# Mutating a minibinder against a Siphonobacter response regulatory domain

The target is a response regulatory domain-containing protein from Siphonobacter.

Target sequence: MFNCLLLHRSYLTNTLLEHYIRRTGCLDLTWTGSYSSEAVQEIRSGKYDLVFVSLPEPHSLLPEPLVTTLRHCKSLILSSLYPEHLYAHYQLERLHFLTEPFPAQQFQQAIEKYIALAESGY

Starting binder: SRVAEVFDKLLRQPSGLSPEERRRRLEEIRRDLEAYKGFPRQLAALYEILDELAREGEAAKKAGRLNSEAEKQRYEAVLDARALAKAFMDQ

Modelled complex:
Amino acid sequence: MFNCLLLHRSYLTNTLLEHYIRRTGCLDLTWTGSYSSEAVQEIRSGKYDLVFVSLPEPHSLLPEPLVTTLRHCKSLILSSLYPEHLYAHYQLERLHFLTEPFPAQQFQQAIEKYIALAESGY
Amino acid sequence: SRVAEVFDKLLRQPSGLSPEERRRRLEEIRRDLEAYKGFPRQLAALYEILDELAREGEAAKKAGRLNSEAEKQRYEAVLDARALAKAFMDQ
């Protein structure tokens, strides 16, 4: 079981990702929330193996403390309706970038790659 | 508009939420779907995903596996989102 945190921009994106995460059988989603100071504290706690961030539209900036924290994440998966290059200014090192909306198979493939990396000791 | 008609219809349906909570959720879903304005292929793909999730939720409900309030609310949200997404596609 991999312990997961989800930052979501909206109710709809949270609902969709939660469905996909629960289907995997190997991910335990134990915290969800918005782009808050509480999220920063949760990520910094070191309790999570995998962090999902459903990004806001490019003009809606993430808080600087959150961006700084996300830059240090070991295993970060990003998603957005918009092309990744529009978020390049954050300088985030992600494992995957998922273009929304994505089917369950694409999500499952991303998780299988994460598991392979985690088992190899990356 | 078609979206407004569907929104009002959904608001009048029975729900596990208070009327105020129901309106707030529907407004959040509508706002989220507004992001798909200009992305018609992505909206159609989203509709298909929502339709699949709705069918899965229906099967779970019939099998008696939809037991927690959280599960029921996620199912209701999928149904709302599917209906509103269809309305956006039709306008």

All structures and binding changes here come from computational predictions of each variant's interface, not from measurements.

## 1. F39Y and E52V

Binder Phe39, in a loop, rests against target Leu81 and Tyr82, while binder Glu52 in helix 3 has no stable partner. What happens to affinity when F39Y and E52V are introduced?

Result: Predicted affinity holds steady, and the starting binder remains the working design. Neither new residue keeps a target contact, suggesting that the loop's packing contributes little.

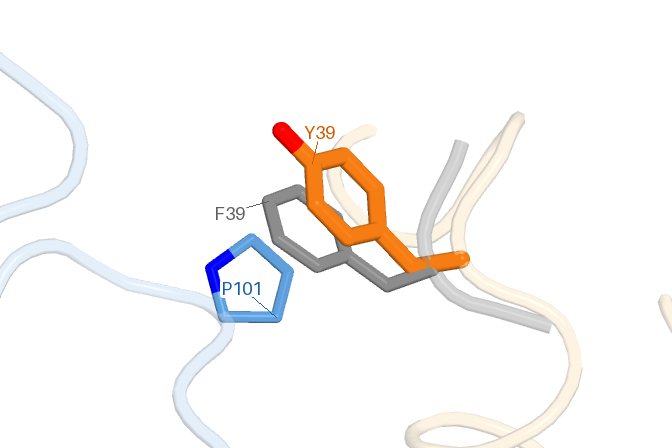
F39Y near target Pro101, with the old binder laid onto the new pose (old side chain gray, new one orange, target residues blue). Throughout, dashed lines are the polar contacts of just the one model drawn; the discussion ignores those that don't recur across predictions.

## 2. A70R and V78I

In binder helix 4, Ala70 makes no lasting contact and Val78 meets target His19. What would you expect from A70R and V78I?

Result: Expect stronger binding; this mutant becomes the working design. Binder Arg70 forms a salt bridge with target Glu18, though it also lies against the like-charged Arg22. Binder Ile78 grazes target Thr15, and binder Arg74 gains a hydrogen bond to target His19. The new polar pairings may help, but neither mutation is tested alone.

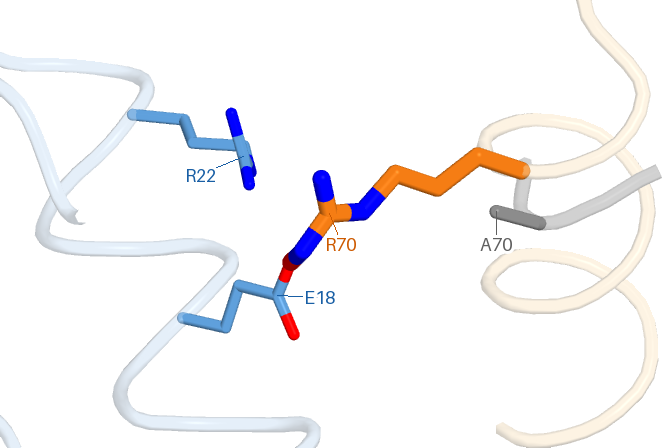
A70R with target Glu18 and Arg22.

## 3. Y36V, L46R and L53F

Tyr36 in binder helix 2 touches target Leu81, while Leu46 and Leu53 in helix 3 touch target Pro101 and His19, respectively. Is this mutant an improvement or a regression?

Result: A large predicted regression, so it is dropped. Binder Val36 still reaches target Leu81, and binder Phe53 adds target Leu16. Binder Arg46 pairs with target Glu100 but sits near target Arg9. Replacing hydrophobic packing with a charge beside another positive group may cost more than the salt bridge returns.

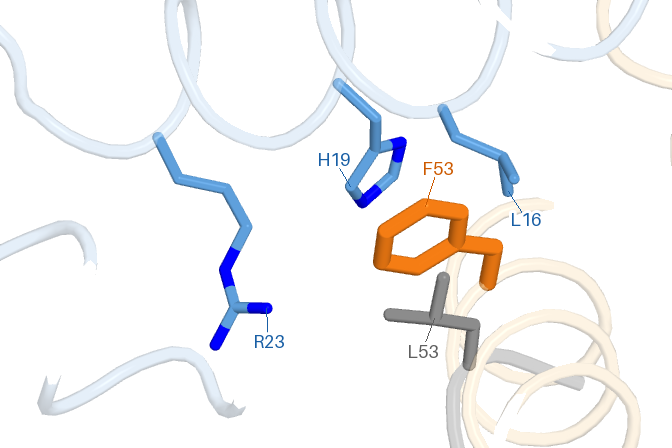
L53F with target Leu16, His19 and Arg23.

## 4. I49V, R74H and A77N

Binder Ile49 lies against target Pro101, Phe102 and Pro103. In binder helix 4, Arg74 hydrogen-bonds to target His19 and Ala77 touches target Tyr11. How does affinity respond to these mutations?

Result: Predicted affinity falls sharply, and the working design stands. Binder Val49 only brushes target Leu16 and Tyr20, binder His74 meets target Thr15 instead of His19, and binder Asn77 hydrogen-bonds to target Tyr11. A larger polar residue may fit poorly at 77, although any of the three could be responsible.

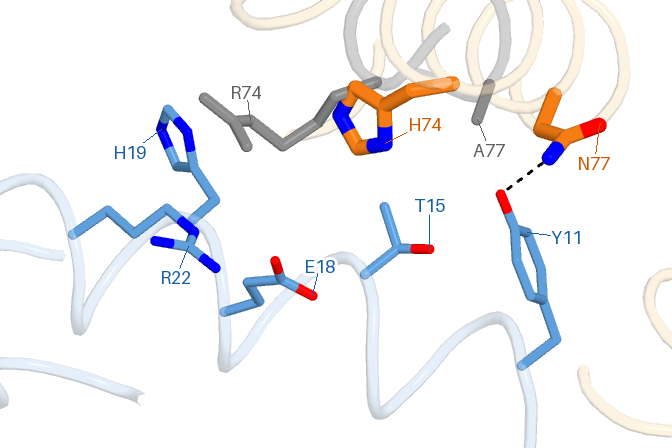
R74H and A77N with target Tyr11, Thr15, Glu18, His19 and Arg22.

## 5. Y36F, L46V and A81K

Binder Tyr36 and Leu46 contact target Leu81 and Pro101, respectively, and binder Ala81 in helix 4 just reaches target Leu12. What would you expect from mutating all three?

Result: Expect much weaker binding; nothing is kept. The binder shifts, with its Phe36 and Lys81 against target Leu12 and the lysine hydrogen-bonding to target Thr15. Binder Val46 and Ile49 lose target Pro101, and helix 2 loses packing against target Tyr11. The old side chains may help seat the binder across both patches.

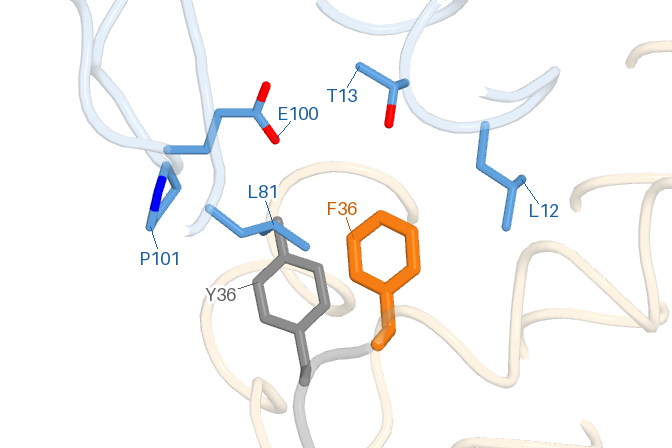
Y36F with target Leu12, Thr13, Leu81, Glu100 and Pro101.

## 6. E28R, Q42K and L53A

Binder Glu28 touches target Tyr11, binder Gln42 lies against target Leu81 and Pro101, and binder Leu53 meets target His19. Do these mutations improve on the working design or set it back?

Result: A predicted improvement, and all three carry forward. Binder Lys42 keeps the old packing and adds hydrogen bonds to the backbone of target Leu81 and Glu100. Lysine's amino group suits backbone carbonyls, making this a plausible source of the shared gain. Binder Arg28 and Ala53 retain their predecessors' partners.

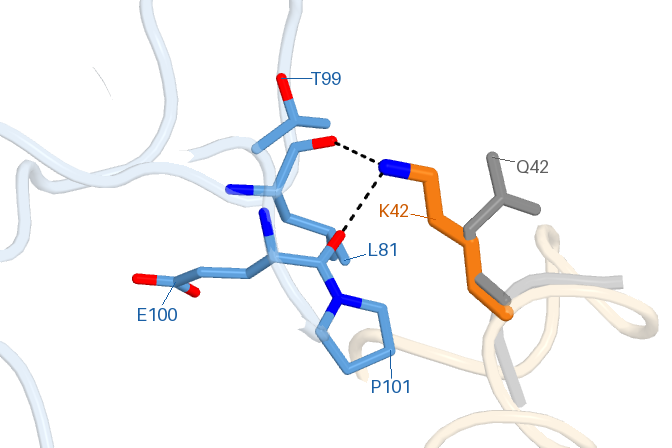
Q42K with target Leu81, Thr99, Glu100 and Pro101.

## 7. R25Y, I49A and A81M

Binder Arg25 touches target Tyr11, binder Ile49 covers target Pro101 through Pro103, and binder Ala81 grazes target Leu12. What happens to affinity with these mutations?

Result: Predicted affinity rises, giving a new working design. Binder Met81 spreads across target Tyr11, Leu12 and Thr15, and binder Tyr25 stays against target Tyr11. Binder Ala49 makes only glancing contacts. Added packing from the flexible methionine may outweigh what is surrendered at 49, though the effects cannot be separated.

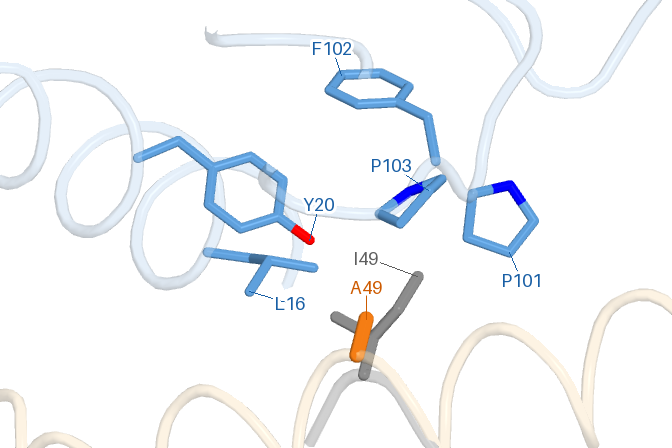
I49A with target Leu16, Tyr20, Pro101, Phe102 and Pro103.

## 8. I29R, R70Y and R74M

Binder Ile29 contacts target Tyr11. Binder Arg70 and Arg74 both lie near target Arg22, with Arg74 now touching target His19 and salt-bridging to Glu18. What would you expect from replacing them?

Result: Expect much weaker binding; the mutant is discarded. Binder Tyr70 hydrogen-bonds to target Glu18 and Arg22, while binder Met74 packs without a salt bridge. Binder Arg29 still meets target Tyr11, but binder Tyr25 and Met81 lose it, hinting that a charge disrupts the cluster around that ring.

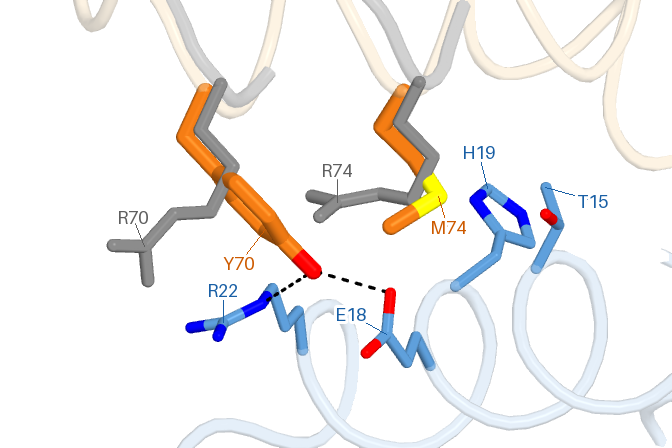
R74M and R70Y with target Thr15, Glu18, His19 and Arg22.

## 9. A35V, E52S and R74I

Binder Ala35 brushes target Leu81, binder Glu52 brushes target Arg23 and Ala104, and binder Arg74 pairs with target Glu18. Is this mutant a step forward or back?

Result: Neither; it is predicted to perform on par and is not adopted. Binder Val35 settles against target Leu81, binder Ser52 has no stable partner, and binder Ile74 still contacts target Glu18 and His19. The salt bridge at 74 appears dispensable, unless the valine offsets its loss.

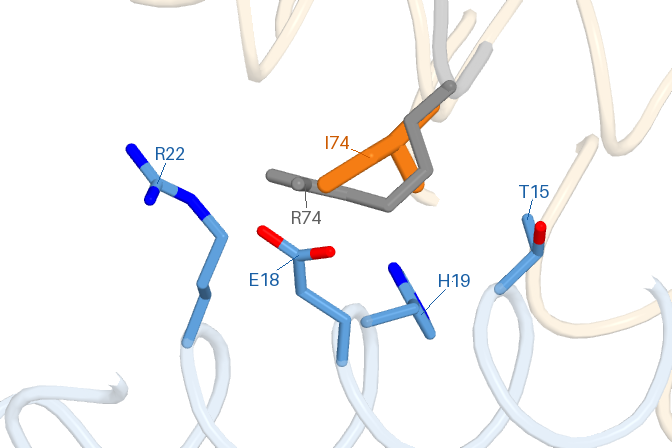
R74I with target Thr15, Glu18, His19 and Arg22.

## 10. Y36D, F39L and E56D

Binder Tyr36 covers target Leu81 and Pro101, and binder Phe39 grazes target Tyr82. Binder Glu56 hydrogen-bonds to target His19 and salt-bridges to Arg23. What do these mutations do to affinity?

Result: Modelled affinity drops steeply, so none is kept. Binder Asp36 hardly reaches target Leu81, and binder Leu39 has no lasting contact. The shorter binder Asp56 keeps the salt bridge but loses the hydrogen bond. Both aspartates probably lack reach, and the one at 36 also brings charge to a hydrophobic patch.

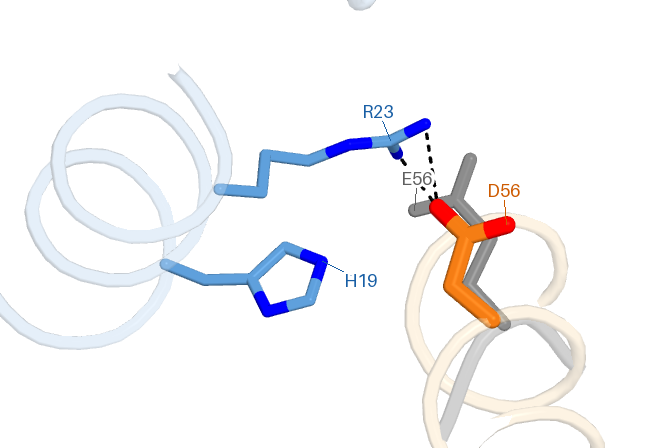
E56D with target His19 and Arg23.

## 11. L46W and E56K

Binder Leu46 contacts target Leu12 and Pro101, while binder Glu56 engages target His19 and Arg23. What would you expect from L46W and E56K?

Result: Expect far weaker binding, leaving the working design unchanged. Binder Trp46 additionally reaches target Thr13 and Leu16, but binder Lys56 places a positive charge beside target Arg23. Repulsion in place of a salt bridge is a likely cause, and tryptophan's bulk may contribute.

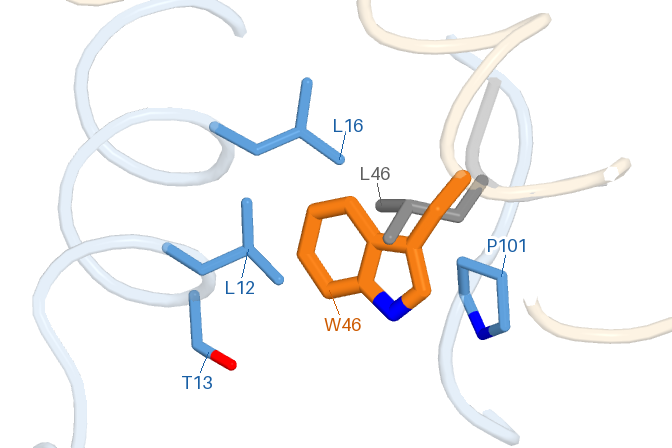
L46W with target Leu12, Thr13, Leu16 and Pro101.

## 12. E52M, E56Q and M81I

Binder Glu52 skims target Arg23 and Ala104, binder Glu56 holds target His19 and Arg23, and binder Met81 spans target Tyr11, Leu12 and Thr15. Is the mutant an improvement or a regression?

Result: A severe predicted regression, and it is rejected. The binder cannot be placed reliably, so contacts offer no explanation. On chemical grounds, losing the charge at 56 or putting a branched side chain at 81 could hurt.

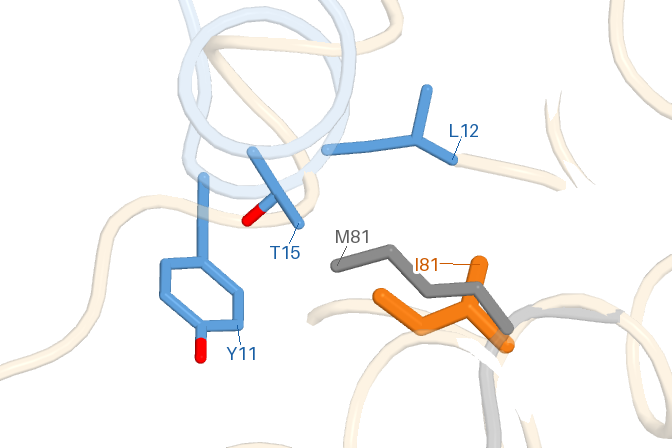
M81I with target Tyr11, Leu12 and Thr15, the mutant laid onto the earlier design's pose.

## 13. E52R and M81F

Binder Glu52 lightly touches target Arg23 and Ala104, and binder Met81 nestles against target Tyr11, Leu12 and Thr15. Where does affinity go with E52R and M81F?

Result: Predicted affinity falls a long way, and neither mutation stays. The pose is again too uncertain to interpret. A rigid ring may not fit where methionine does, or binder Arg52 may repel target Arg23.

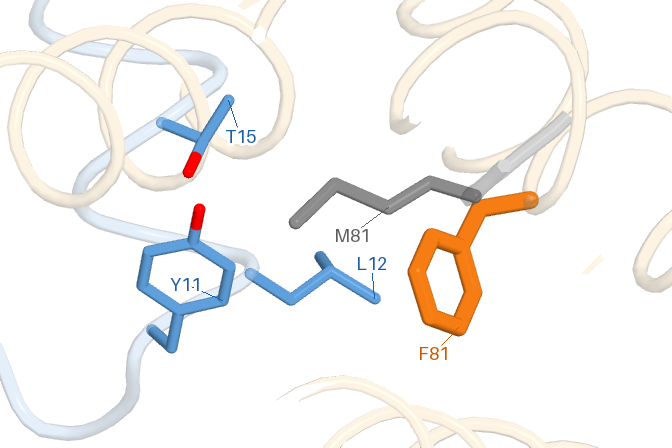
M81F with target Tyr11, Leu12 and Thr15, the mutant overlaid on the earlier design's pose.

## 14. D32S, E52D and A77R

Binder Asp32 in helix 2 hydrogen-bonds to the backbone of target Tyr11 and Leu12. Binder Glu52 grazes target Arg23 and Ala104, and binder Ala77 touches target Tyr11. What would you expect here?

Result: Expect weaker binding; the working design stays. Binder Ser32 only brushes target Ser10, and binder Asp52 has no stable partner. Binder Arg77 gains polar bonds to target Tyr11, Thr15 and Glu18, but binder Met81 loses target Tyr11. The new bonds apparently cannot replace the lost backbone bonds and packing.

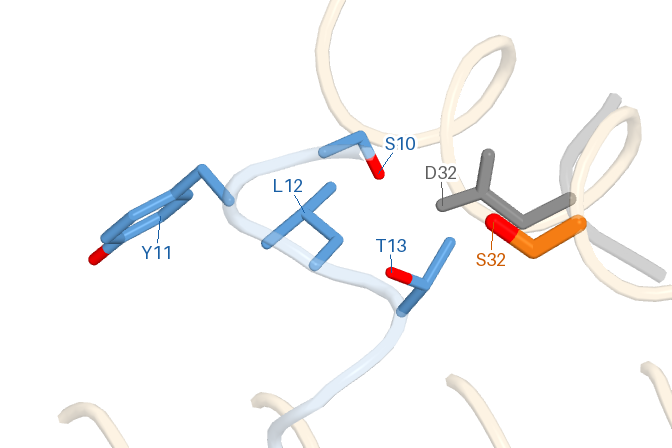
D32S with target Ser10, Tyr11, Leu12 and Thr13.

## 15. D32W, A35S and E56H

Binder Asp32 grips the target backbone at Tyr11 and Leu12, binder Ala35 skims target Leu81, and binder Glu56 bonds with target His19 and Arg23. Is this mutant a gain or a loss?

Result: A predicted loss, so it is set aside. Binder Trp32 rests on target Thr13 without the backbone bonds, and binder Ser35 changes little. Binder His56 keeps only packing, while binder Glu52 takes over the salt bridge to target Arg23. The rings seem poor substitutes for well-placed carboxylates.

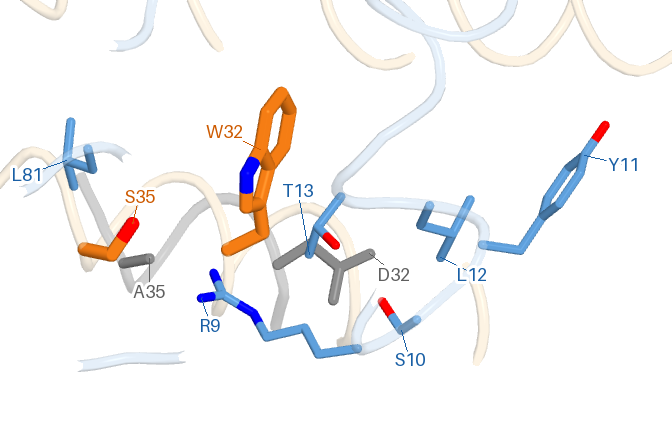
D32W and A35S with target Arg9 through Thr13 and Leu81.

## 16. K42E, A45G and M81Q

Binder Lys42 bonds to the target backbone at Leu81 and Glu100, binder Ala45 grazes target Pro101, and binder Met81 covers target Tyr11, Leu12 and Thr15. What happens to affinity when all three change?

Result: Computed affinity falls heavily, and the mutant is dropped. Binder Glu42 cannot donate the backbone hydrogen bonds, and binder Gln81 hydrogen-bonds to target Thr15 but loses Tyr11. Both losses probably matter. Binder Gly45 still grazes target Pro101 but may loosen helix 3.

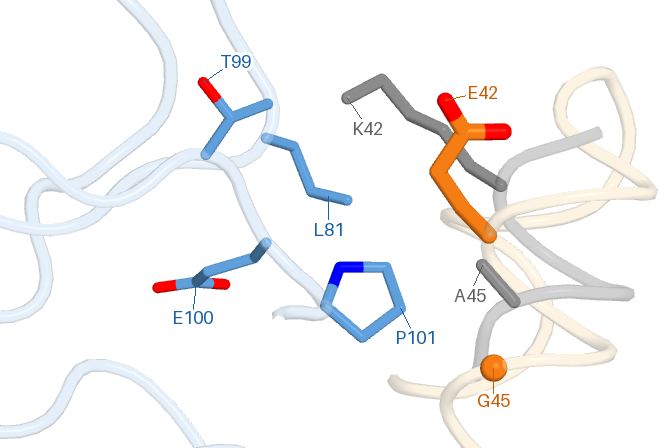
K42E and A45G with target Leu81, Thr99, Glu100 and Pro101.

## Which design comes out best?

Mutant 7 does, carrying R25Y, E28R, Q42K, I49A, L53A, A70R, V78I and A81M. It is predicted to bind far better than the start, with a confidently modelled interface.

Final binder: SRVAEVFDKLLRQPSGLSPEERRRYLERIRRDLEAYKGFPRKLAALYEALDEAAREGEAAKKAGRLNSEREKQRYEAILDMRALAKAFMDQ

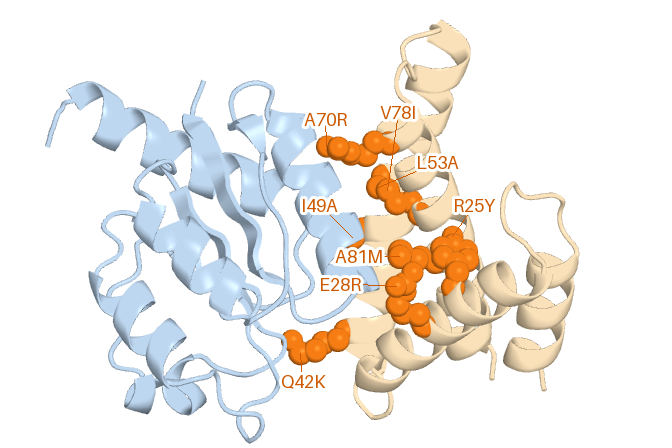
The final complex, with the target pale blue, the binder pale orange and side chains that differ from the start as orange spheres.

## What does this target want from a binder?

Because the mutations come in groups, each positional preference is an inference. The predictions favor hydrophobic packing around target Tyr11, Leu12 and Thr15, supplied by binder Tyr25, Ile29, Leu33, a small Ala77 and a flexible Met81. On the patch at target Leu81 and Pro101, they favor binder Tyr36 and Leu46.

They also favor three polar anchors on the binder: Asp32 for the target backbone at Tyr11 and Leu12, Lys42 for the target backbone at Leu81 and Glu100, and Glu56, long enough to reach both target His19 and Arg23. Binder positions 49 and 53 accept alanine, and 39, 52 and 74 tolerate some substitutions.

The predictions disfavor mutants that put charge at binder positions 29, 36 or 46, reverse it at 42 or 56, enlarge Ala77, or replace Asp32 or Met81. A new hydrogen bond or salt bridge does not ensure better predicted binding, especially when it comes at the expense of these anchors or the packing around them.